Side-chain edits in a minibinder against a Treponema anti-anti-sigma factor

The target is an anti-anti-sigma factor from Treponema.

Target sequence: MEQLTVTRKEGADYILFELSGAFNAYTAVNIQTKLYETIEKQNVVLDLANVVELDASALGVIMAAHNDAEEYHTKLYLMSLSNEADKAILSTGFKELFRIINSVTEVV

Starting binder sequence: PPNLTPEERRRKEREAADALALYLAASGEFEGRFAVRSRRRREAAGGGWSEADERADRLAREFFDSLIEKLRARLLSLIAQL

Modelled complex:
Amino acid sequence: MEQLTVTRKEGADYILFELSGAFNAYTAVNIQTKLYETIEKQNVVLDLANVVELDASALGVIMAAHNDAEEYHTKLYLMSLSNEADKAILSTGFKELFRIINSVTEVV
Amino acid sequence: PPNLTPEERRRKEREAADALALYLAASGEFEGRFAVRSRRRREAAGGGWSEADERADRLAREFFDSLIEKLRARLLSLIAQL
């Protein structure tokens, strides 16, 4: 039984999505549309501190959102990587592609 | 192919499987996102698809293709090690 909880909060120059649980092919639907619609117009921070799994489908969504951000001139940030999220991102060989932060104060 | 211990072989097999999954997932997401953006530009043009619209589509496609080709190249490199 896999679950992903998504909490949305507004910052000054960004939208924060706090993710908790497993982010994978079965749960990506809980964040995909929100992320894609938001990144078109605003900077987005994904808080990954409580993400216990991050699979290839989730990474694909994150990479697609990053690519959308570049086209729309917004920014995608990955914040507070859990051990599992960090391992998954490192395994791509593209960790340097992402804006990785430890606090929302780094956005501005 | 290099001589691998059983542990090394299992690790490289997992890396290749993860790279394949990422390549497929990223390809699917990018293609879907490109189609949405391209459709929006065409609708906004209202039948007046300009050279600037075509350039924007081409640049977006080229950026997407470059990233996907890097993922494909990594996958093929990992497979070659098995």

All structures and binding outcomes described here are computed, not measured.

1. E29D shortens a glutamate in the binder's first helix that hydrogen-bonds to target Q32 and Y36 and rests against G60 and V61. Predicted binding is weaker than for the starting design, which remains the running best. The mutant cannot be placed reliably on the target, so its contacts are unknown. Since aspartate keeps the charge, lost reach is the likely cause.

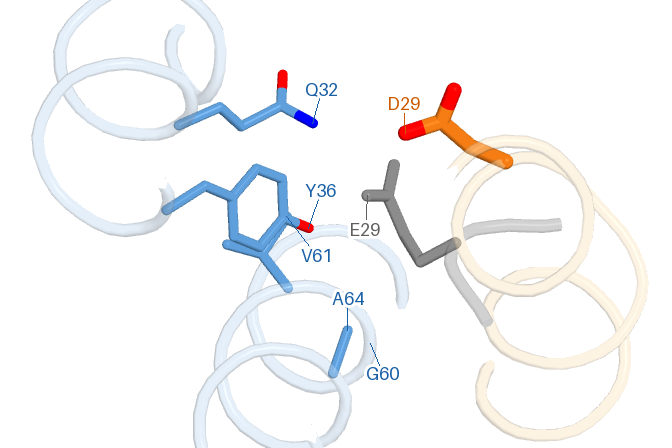
E29D overlaid on the earlier pose, with the old side chain gray, the new one orange, and target Q32, Y36, G60 and V61 blue. Each close-up shows one of several predicted models, with close polar atoms joined by dashes; the description keeps to bonds found in a majority of the models.

2. R37Y replaces a first-helix arginine that forms salt bridges with target D68 and E71 and lies against E71 and Y72. The modelled interface deteriorates, and no dependable bound arrangement emerges. Tyrosine offers a ring for packing but probably cannot make up for the missing positive charge beside these acidic residues.

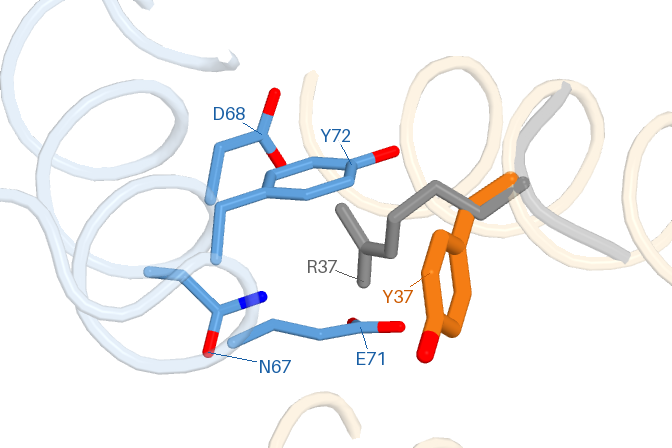
R37Y overlaid on the earlier pose, near target D68, E71 and Y72.

3. R37V puts a small, branched hydrocarbon in place of the same arginine, the partner of target D68 and E71. Predicted binding is weaker, with the binder's position left uncertain. Valine presumably lacks both the length and the charge to engage this stretch of target helix.

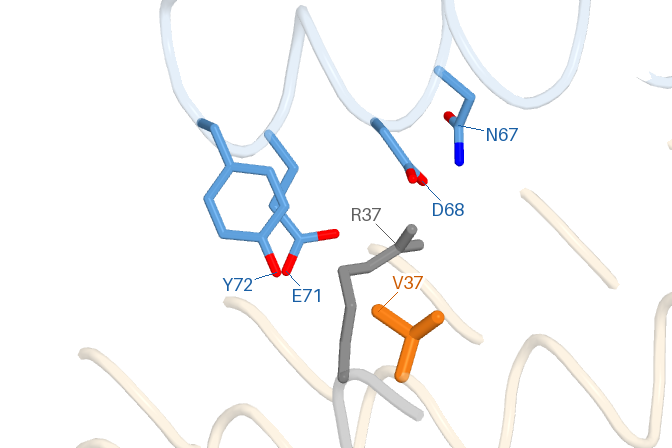
R37V superimposed on the earlier pose, beside target D68, E71 and Y72.

4. R40M changes the first-helix arginine that forms a salt bridge with target E40. The modelled interface deteriorates, and the new contacts cannot be assigned with confidence. Methionine is long and flexible but neutral, which suggests that length without charge is insufficient here.

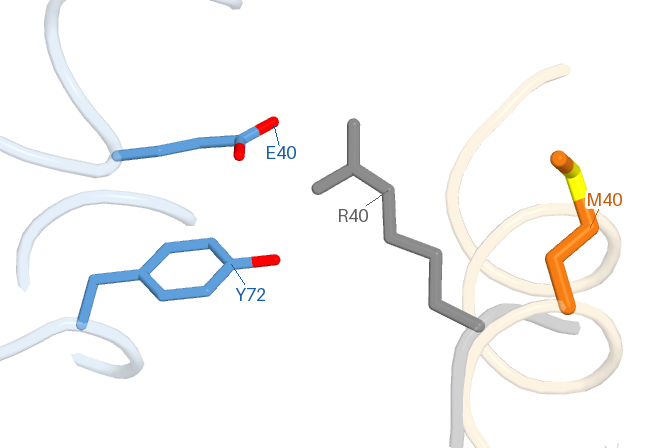
R40M overlaid on the earlier pose, with target E40 and Y72.

5. A26E introduces an acid at a first-helix alanine that only grazes target G60. The mutant has weaker predicted binding and no well-defined placement. There may be too little room opposite the glycine for a larger side chain, and partly burying a charge would add to the cost.

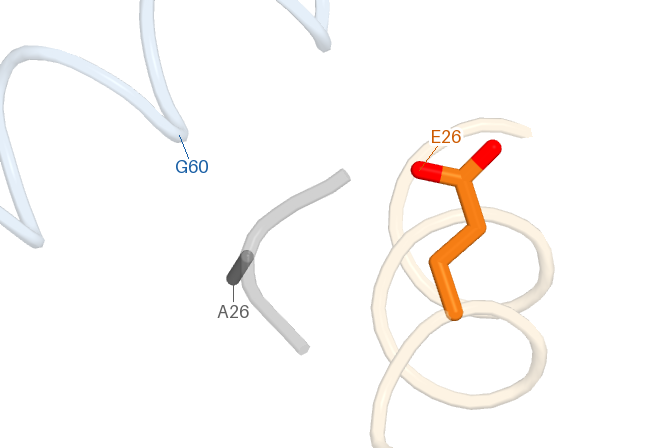
A26E superimposed on the earlier pose, opposite target G60.

6. K70V alters a lysine in the binder's second helix that lies against target F94. Predicted binding is weaker, and the bound geometry is unresolved. Lysine's methylene chain can cover part of an aromatic ring, whereas valine may fall short of it and is also less suited to a helix.

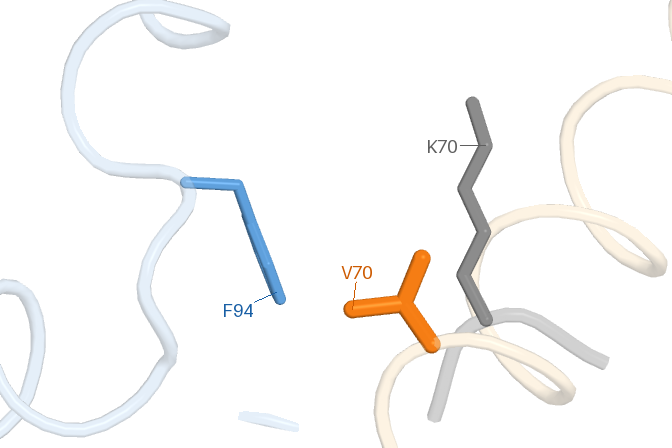
K70V beside target F94.

7. R41Y exchanges the first-helix arginine that pairs with target E71 for an aromatic residue. The modelled interface deteriorates. There is no trustworthy complex to inspect, but loss of the salt bridge is a plausible reason, as a neutral hydroxyl is a poor substitute for a cation.

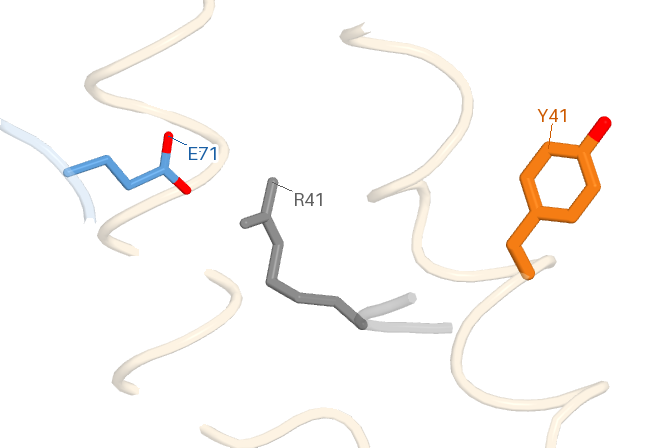
R41Y overlaid on the earlier pose, near target E71.

8. R37I places isoleucine where the binder's arginine meets target D68, E71 and Y72. Predicted binding is weaker, again without a reliable placement. Aromatic, small and larger aliphatic replacements all fare poorly at this position, and the simplest inference is that they miss the positive charge.

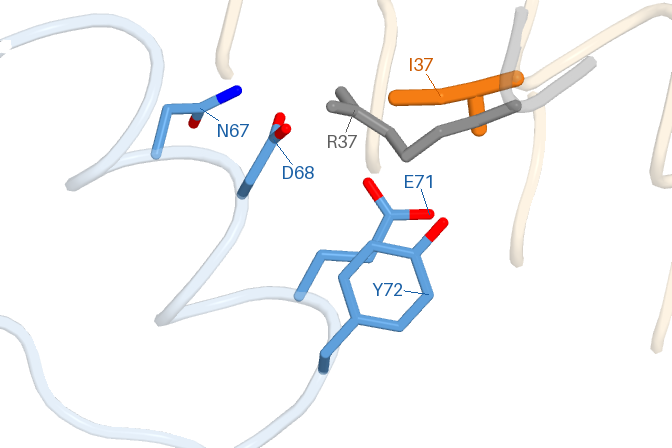
R37I superimposed on the earlier pose, with target D68, E71 and Y72.

9. L22P replaces a first-helix leucine nestled against target A56, L59 and T92. The modelled interface deteriorates, leaving the mutant's contacts uncertain. Proline offers less hydrophobic surface and lacks the amide hydrogen needed within a helix, so either packing or the helix itself could suffer.

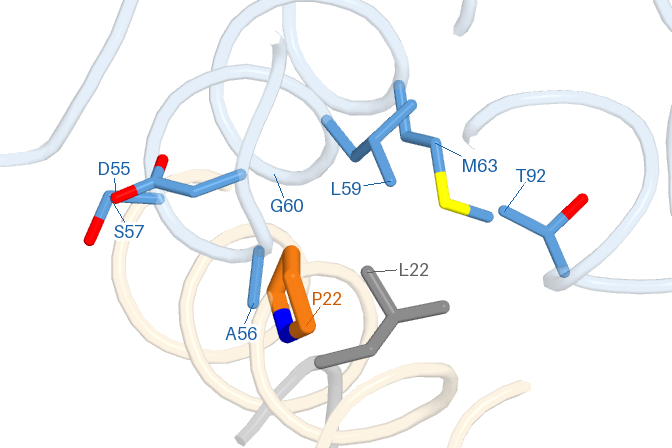
L22P overlaid on the earlier pose, among target A56, L59, M63 and T92.

10. R74N shortens a second-helix residue that hydrogen-bonds to the backbone of target S91. Weaker predicted binding follows, and the mutant finds no convincing position on the target. Asparagine can donate hydrogen bonds too, but probably cannot span the distance that arginine does.

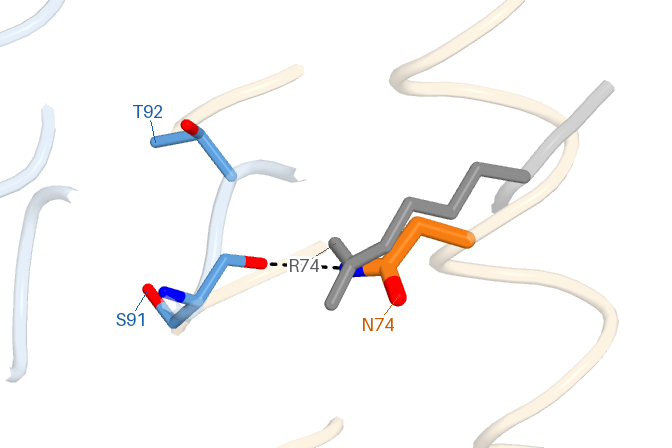
R74N near target S91 and T92.

11. A25Y puts a large ring at a first-helix alanine that sits against target A56. The modelled interface deteriorates, so the starting design is still the running best. The new contacts are undetermined, although crowding seems likely where two alanines previously met.

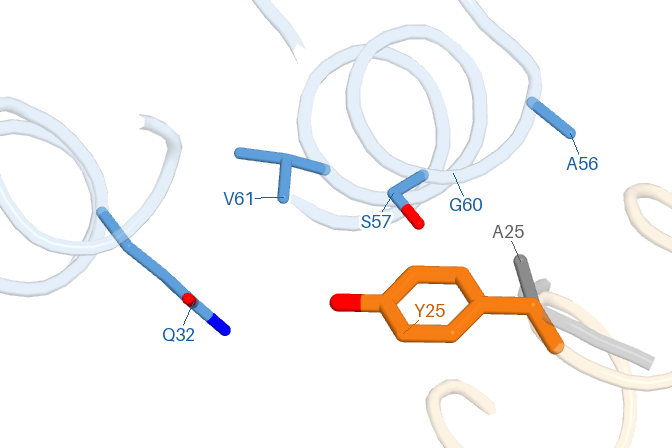
A25Y with target Q32, A56, S57, G60 and V61.

12. F63R replaces a second-helix phenylalanine that rests on target N67. Predicted binding is much stronger, and this mutant becomes the running best. R63 lies against target N67 and E70, while binder R74 gains packing and a backbone hydrogen bond with target T92. A long cation probably suits this polar, acidic surface better than a hydrophobic ring, and the distant gains suggest that the second helix seats more favorably.

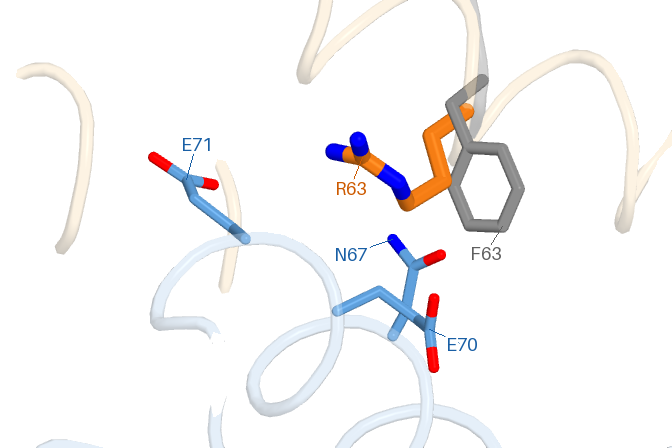
F63R beside target N67, E70 and E71.

13. F30L, made with F63R in place, reduces a first-helix side chain that touches target M63 and A64. The modelled interface improves, and the edit is carried forward. L30 contacts target A64 and N67. Leucine stays hydrophobic and may fit against this target helix more easily than the rigid ring, though the shift in contacts does not itself explain the gain.

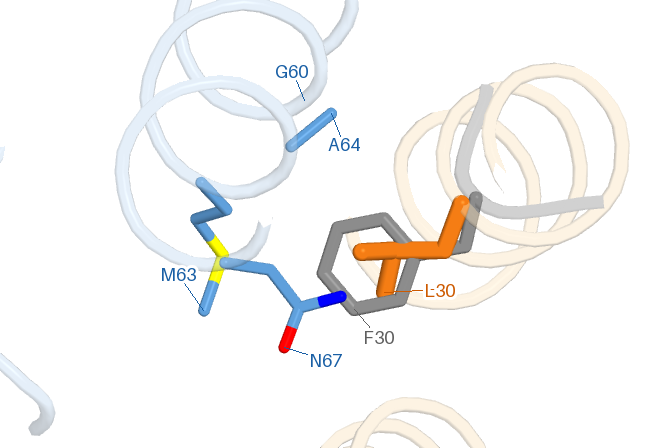
F30L facing target G60, M63, A64 and N67.

14. A26V enlarges the binder alanine that, in the F63R/F30L running best, lightly brushes target G60 and M63. Predicted binding is weaker, and alanine is retained. V26 does pack against target M63, but binder R37 loses its packing with target D68. As with A26E, extra bulk may disturb the fit, so a new local contact need not benefit the whole interface.

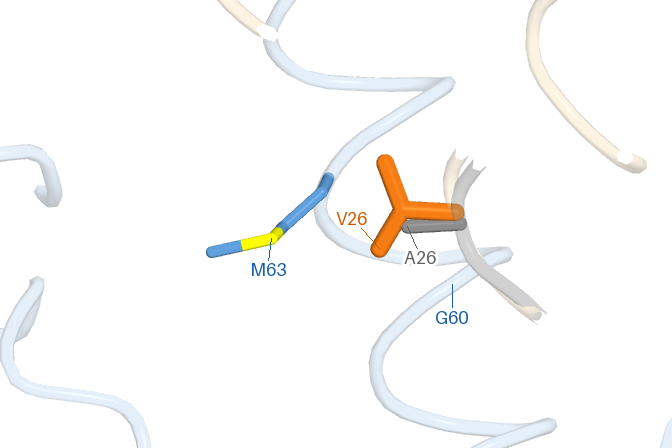
A26V opposite target G60 and M63.

15. F64K changes a second-helix phenylalanine that has only marginal contact with target N67. Predicted binding is stronger, and the edit joins the running best. K64 is just as peripheral, while binder E29 loses packing with target Y36 and A64, and binder R37 with target D68. The contacts therefore do not explain the result. Possibly lysine is better suited to solvent at the edge of an acidic surface.

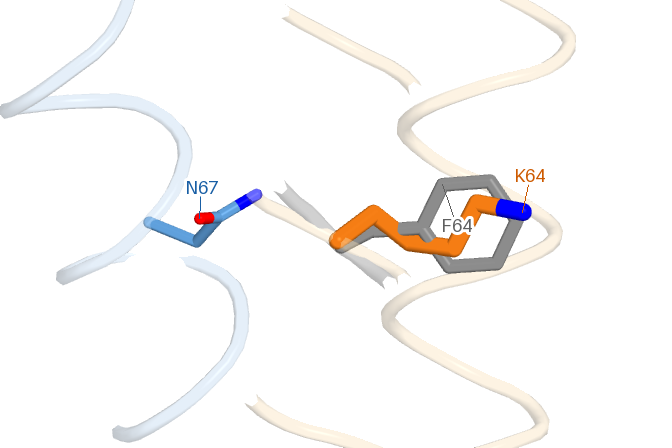
F64K near target N67.

16. D57E lengthens a second-helix acid that has no persistent contact with the target. Predicted binding is about the same as for the F63R/F30L/F64K running best, and the edit is not kept. Binder E57 also makes no lasting contact, consistent with a conservative change outside the interface.

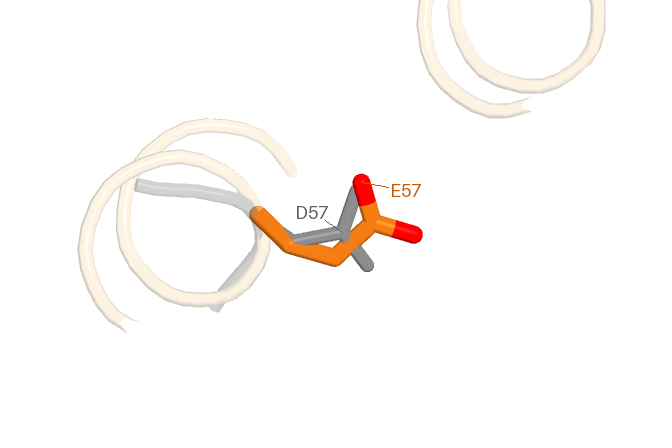
D57E, with no target residue close enough to be drawn.

17. K64R swaps one cation for another at the binder position that skims target N67. The modelled interface is essentially unchanged, and lysine stays. Arginine makes the same glancing contact, so the position may favor a positive or simply polar residue without needing a particular shape.

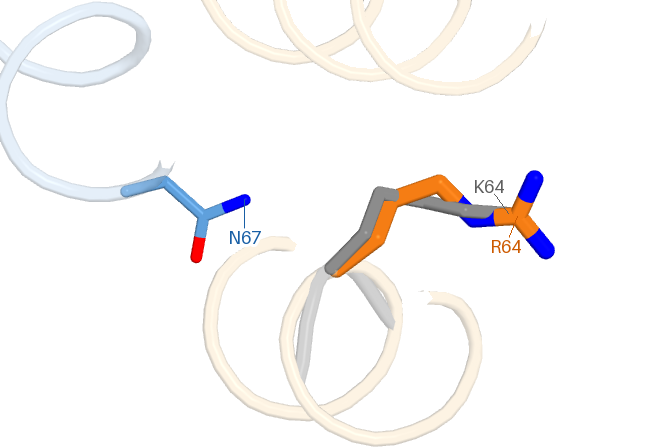
K64R near target N67.

18. E29M replaces the binder glutamate that hydrogen-bonds to target Q32 and Y36 and lies over G60 and V61. Predicted binding holds about level, and glutamate is retained. M29 gives up the hydrogen bonds but packs against target S57, G60 and V61. Together with E29D, this suggests that reach and packing matter more than charge, although the two edits are made in different backgrounds.

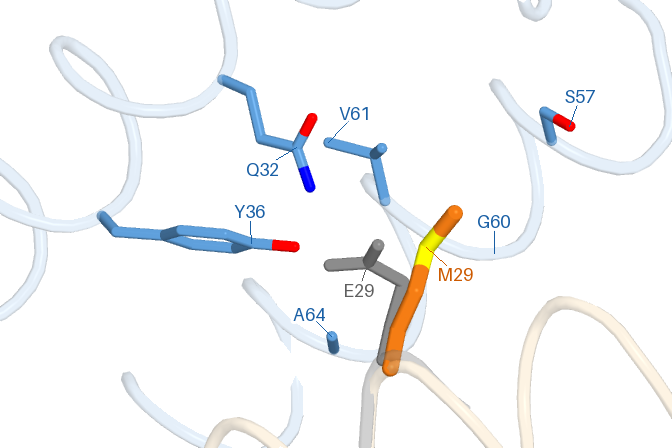
E29M among target Q32, Y36, S57, G60 and V61.

19. R40K substitutes lysine for the binder arginine paired with target E40. Predicted binding is much the same, so the running best stands. K40 preserves the salt bridge, and binder R37 regains packing with target D68. Set beside R40M in the starting design, this implies that the positive charge matters and either residue can supply it.

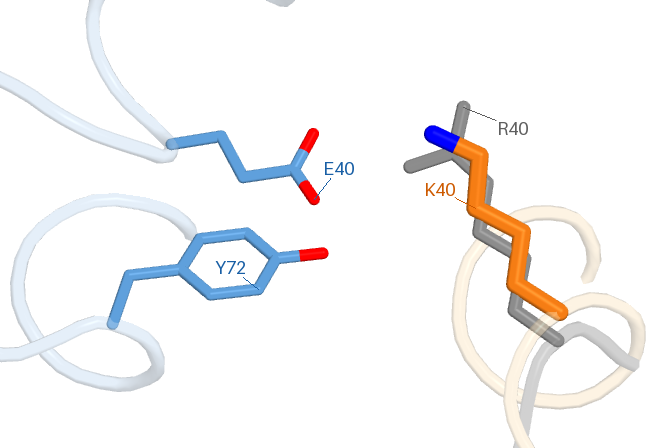
R40K beside target E40 and Y72.

The best design overall is F30L/F63R/F64K, with a confidently modelled interface and much stronger predicted binding than the starting design.

Final binder sequence: PPNLTPEERRRKEREAADALALYLAASGELEGRFAVRSRRRREAAGGGWSEADERADRLARERKDSLIEKLRARLLSLIAQL

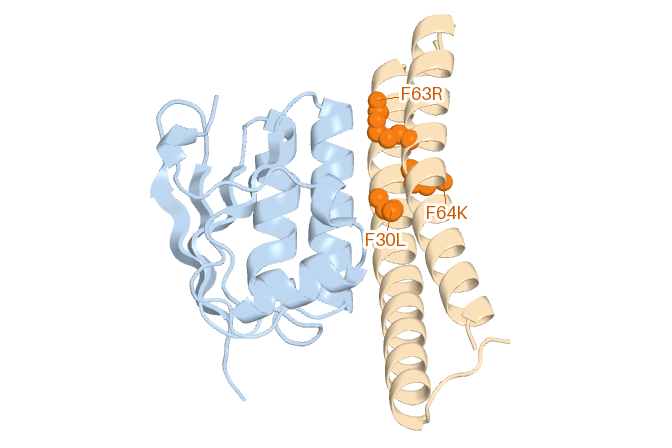
The final complex, with the target pale blue, the binder pale orange and the side chains of F30L/F63R/F64K as orange spheres.

The predictions favor a binder that meets the target's acidic helical surface with long, positive side chains. In the final design, binder R33 and R37 form salt bridges with target D68, binder R41 and R63 with target E71, and binder R40 with target E40. Arginine at binder position 63 brings the largest predicted gain. Lysine and arginine serve about equally at position 40 and at the peripheral position 64.

Beside this charged region, the models favor compact hydrophobic packing from the first helix: binder L22 against target L59 and T92, binder L30 against target A64 and N67, and alanine at binder positions 25 and 26. Position 29 appears to need the reach of glutamate or methionine over target G60 and V61. On the second helix, binder K70 and L71 cover target F94, and binder R74 reaches the backbone of target S91 and T92. The roles of binder R33 and L71 rest on contacts alone, since neither is edited.

The predictions disfavor neutral replacements at binder positions 37, 40 and 41, added bulk at 25 and 26, shorter side chains at 29, 70 and 74, and proline at 22. Most of these edits are assessed only in the starting design, and a sturdier interface might tolerate them better. At binder positions 30, 63 and 64, around target N67, the predictions argue against phenylalanine, favoring leucine at the first and a positive side chain at the other two.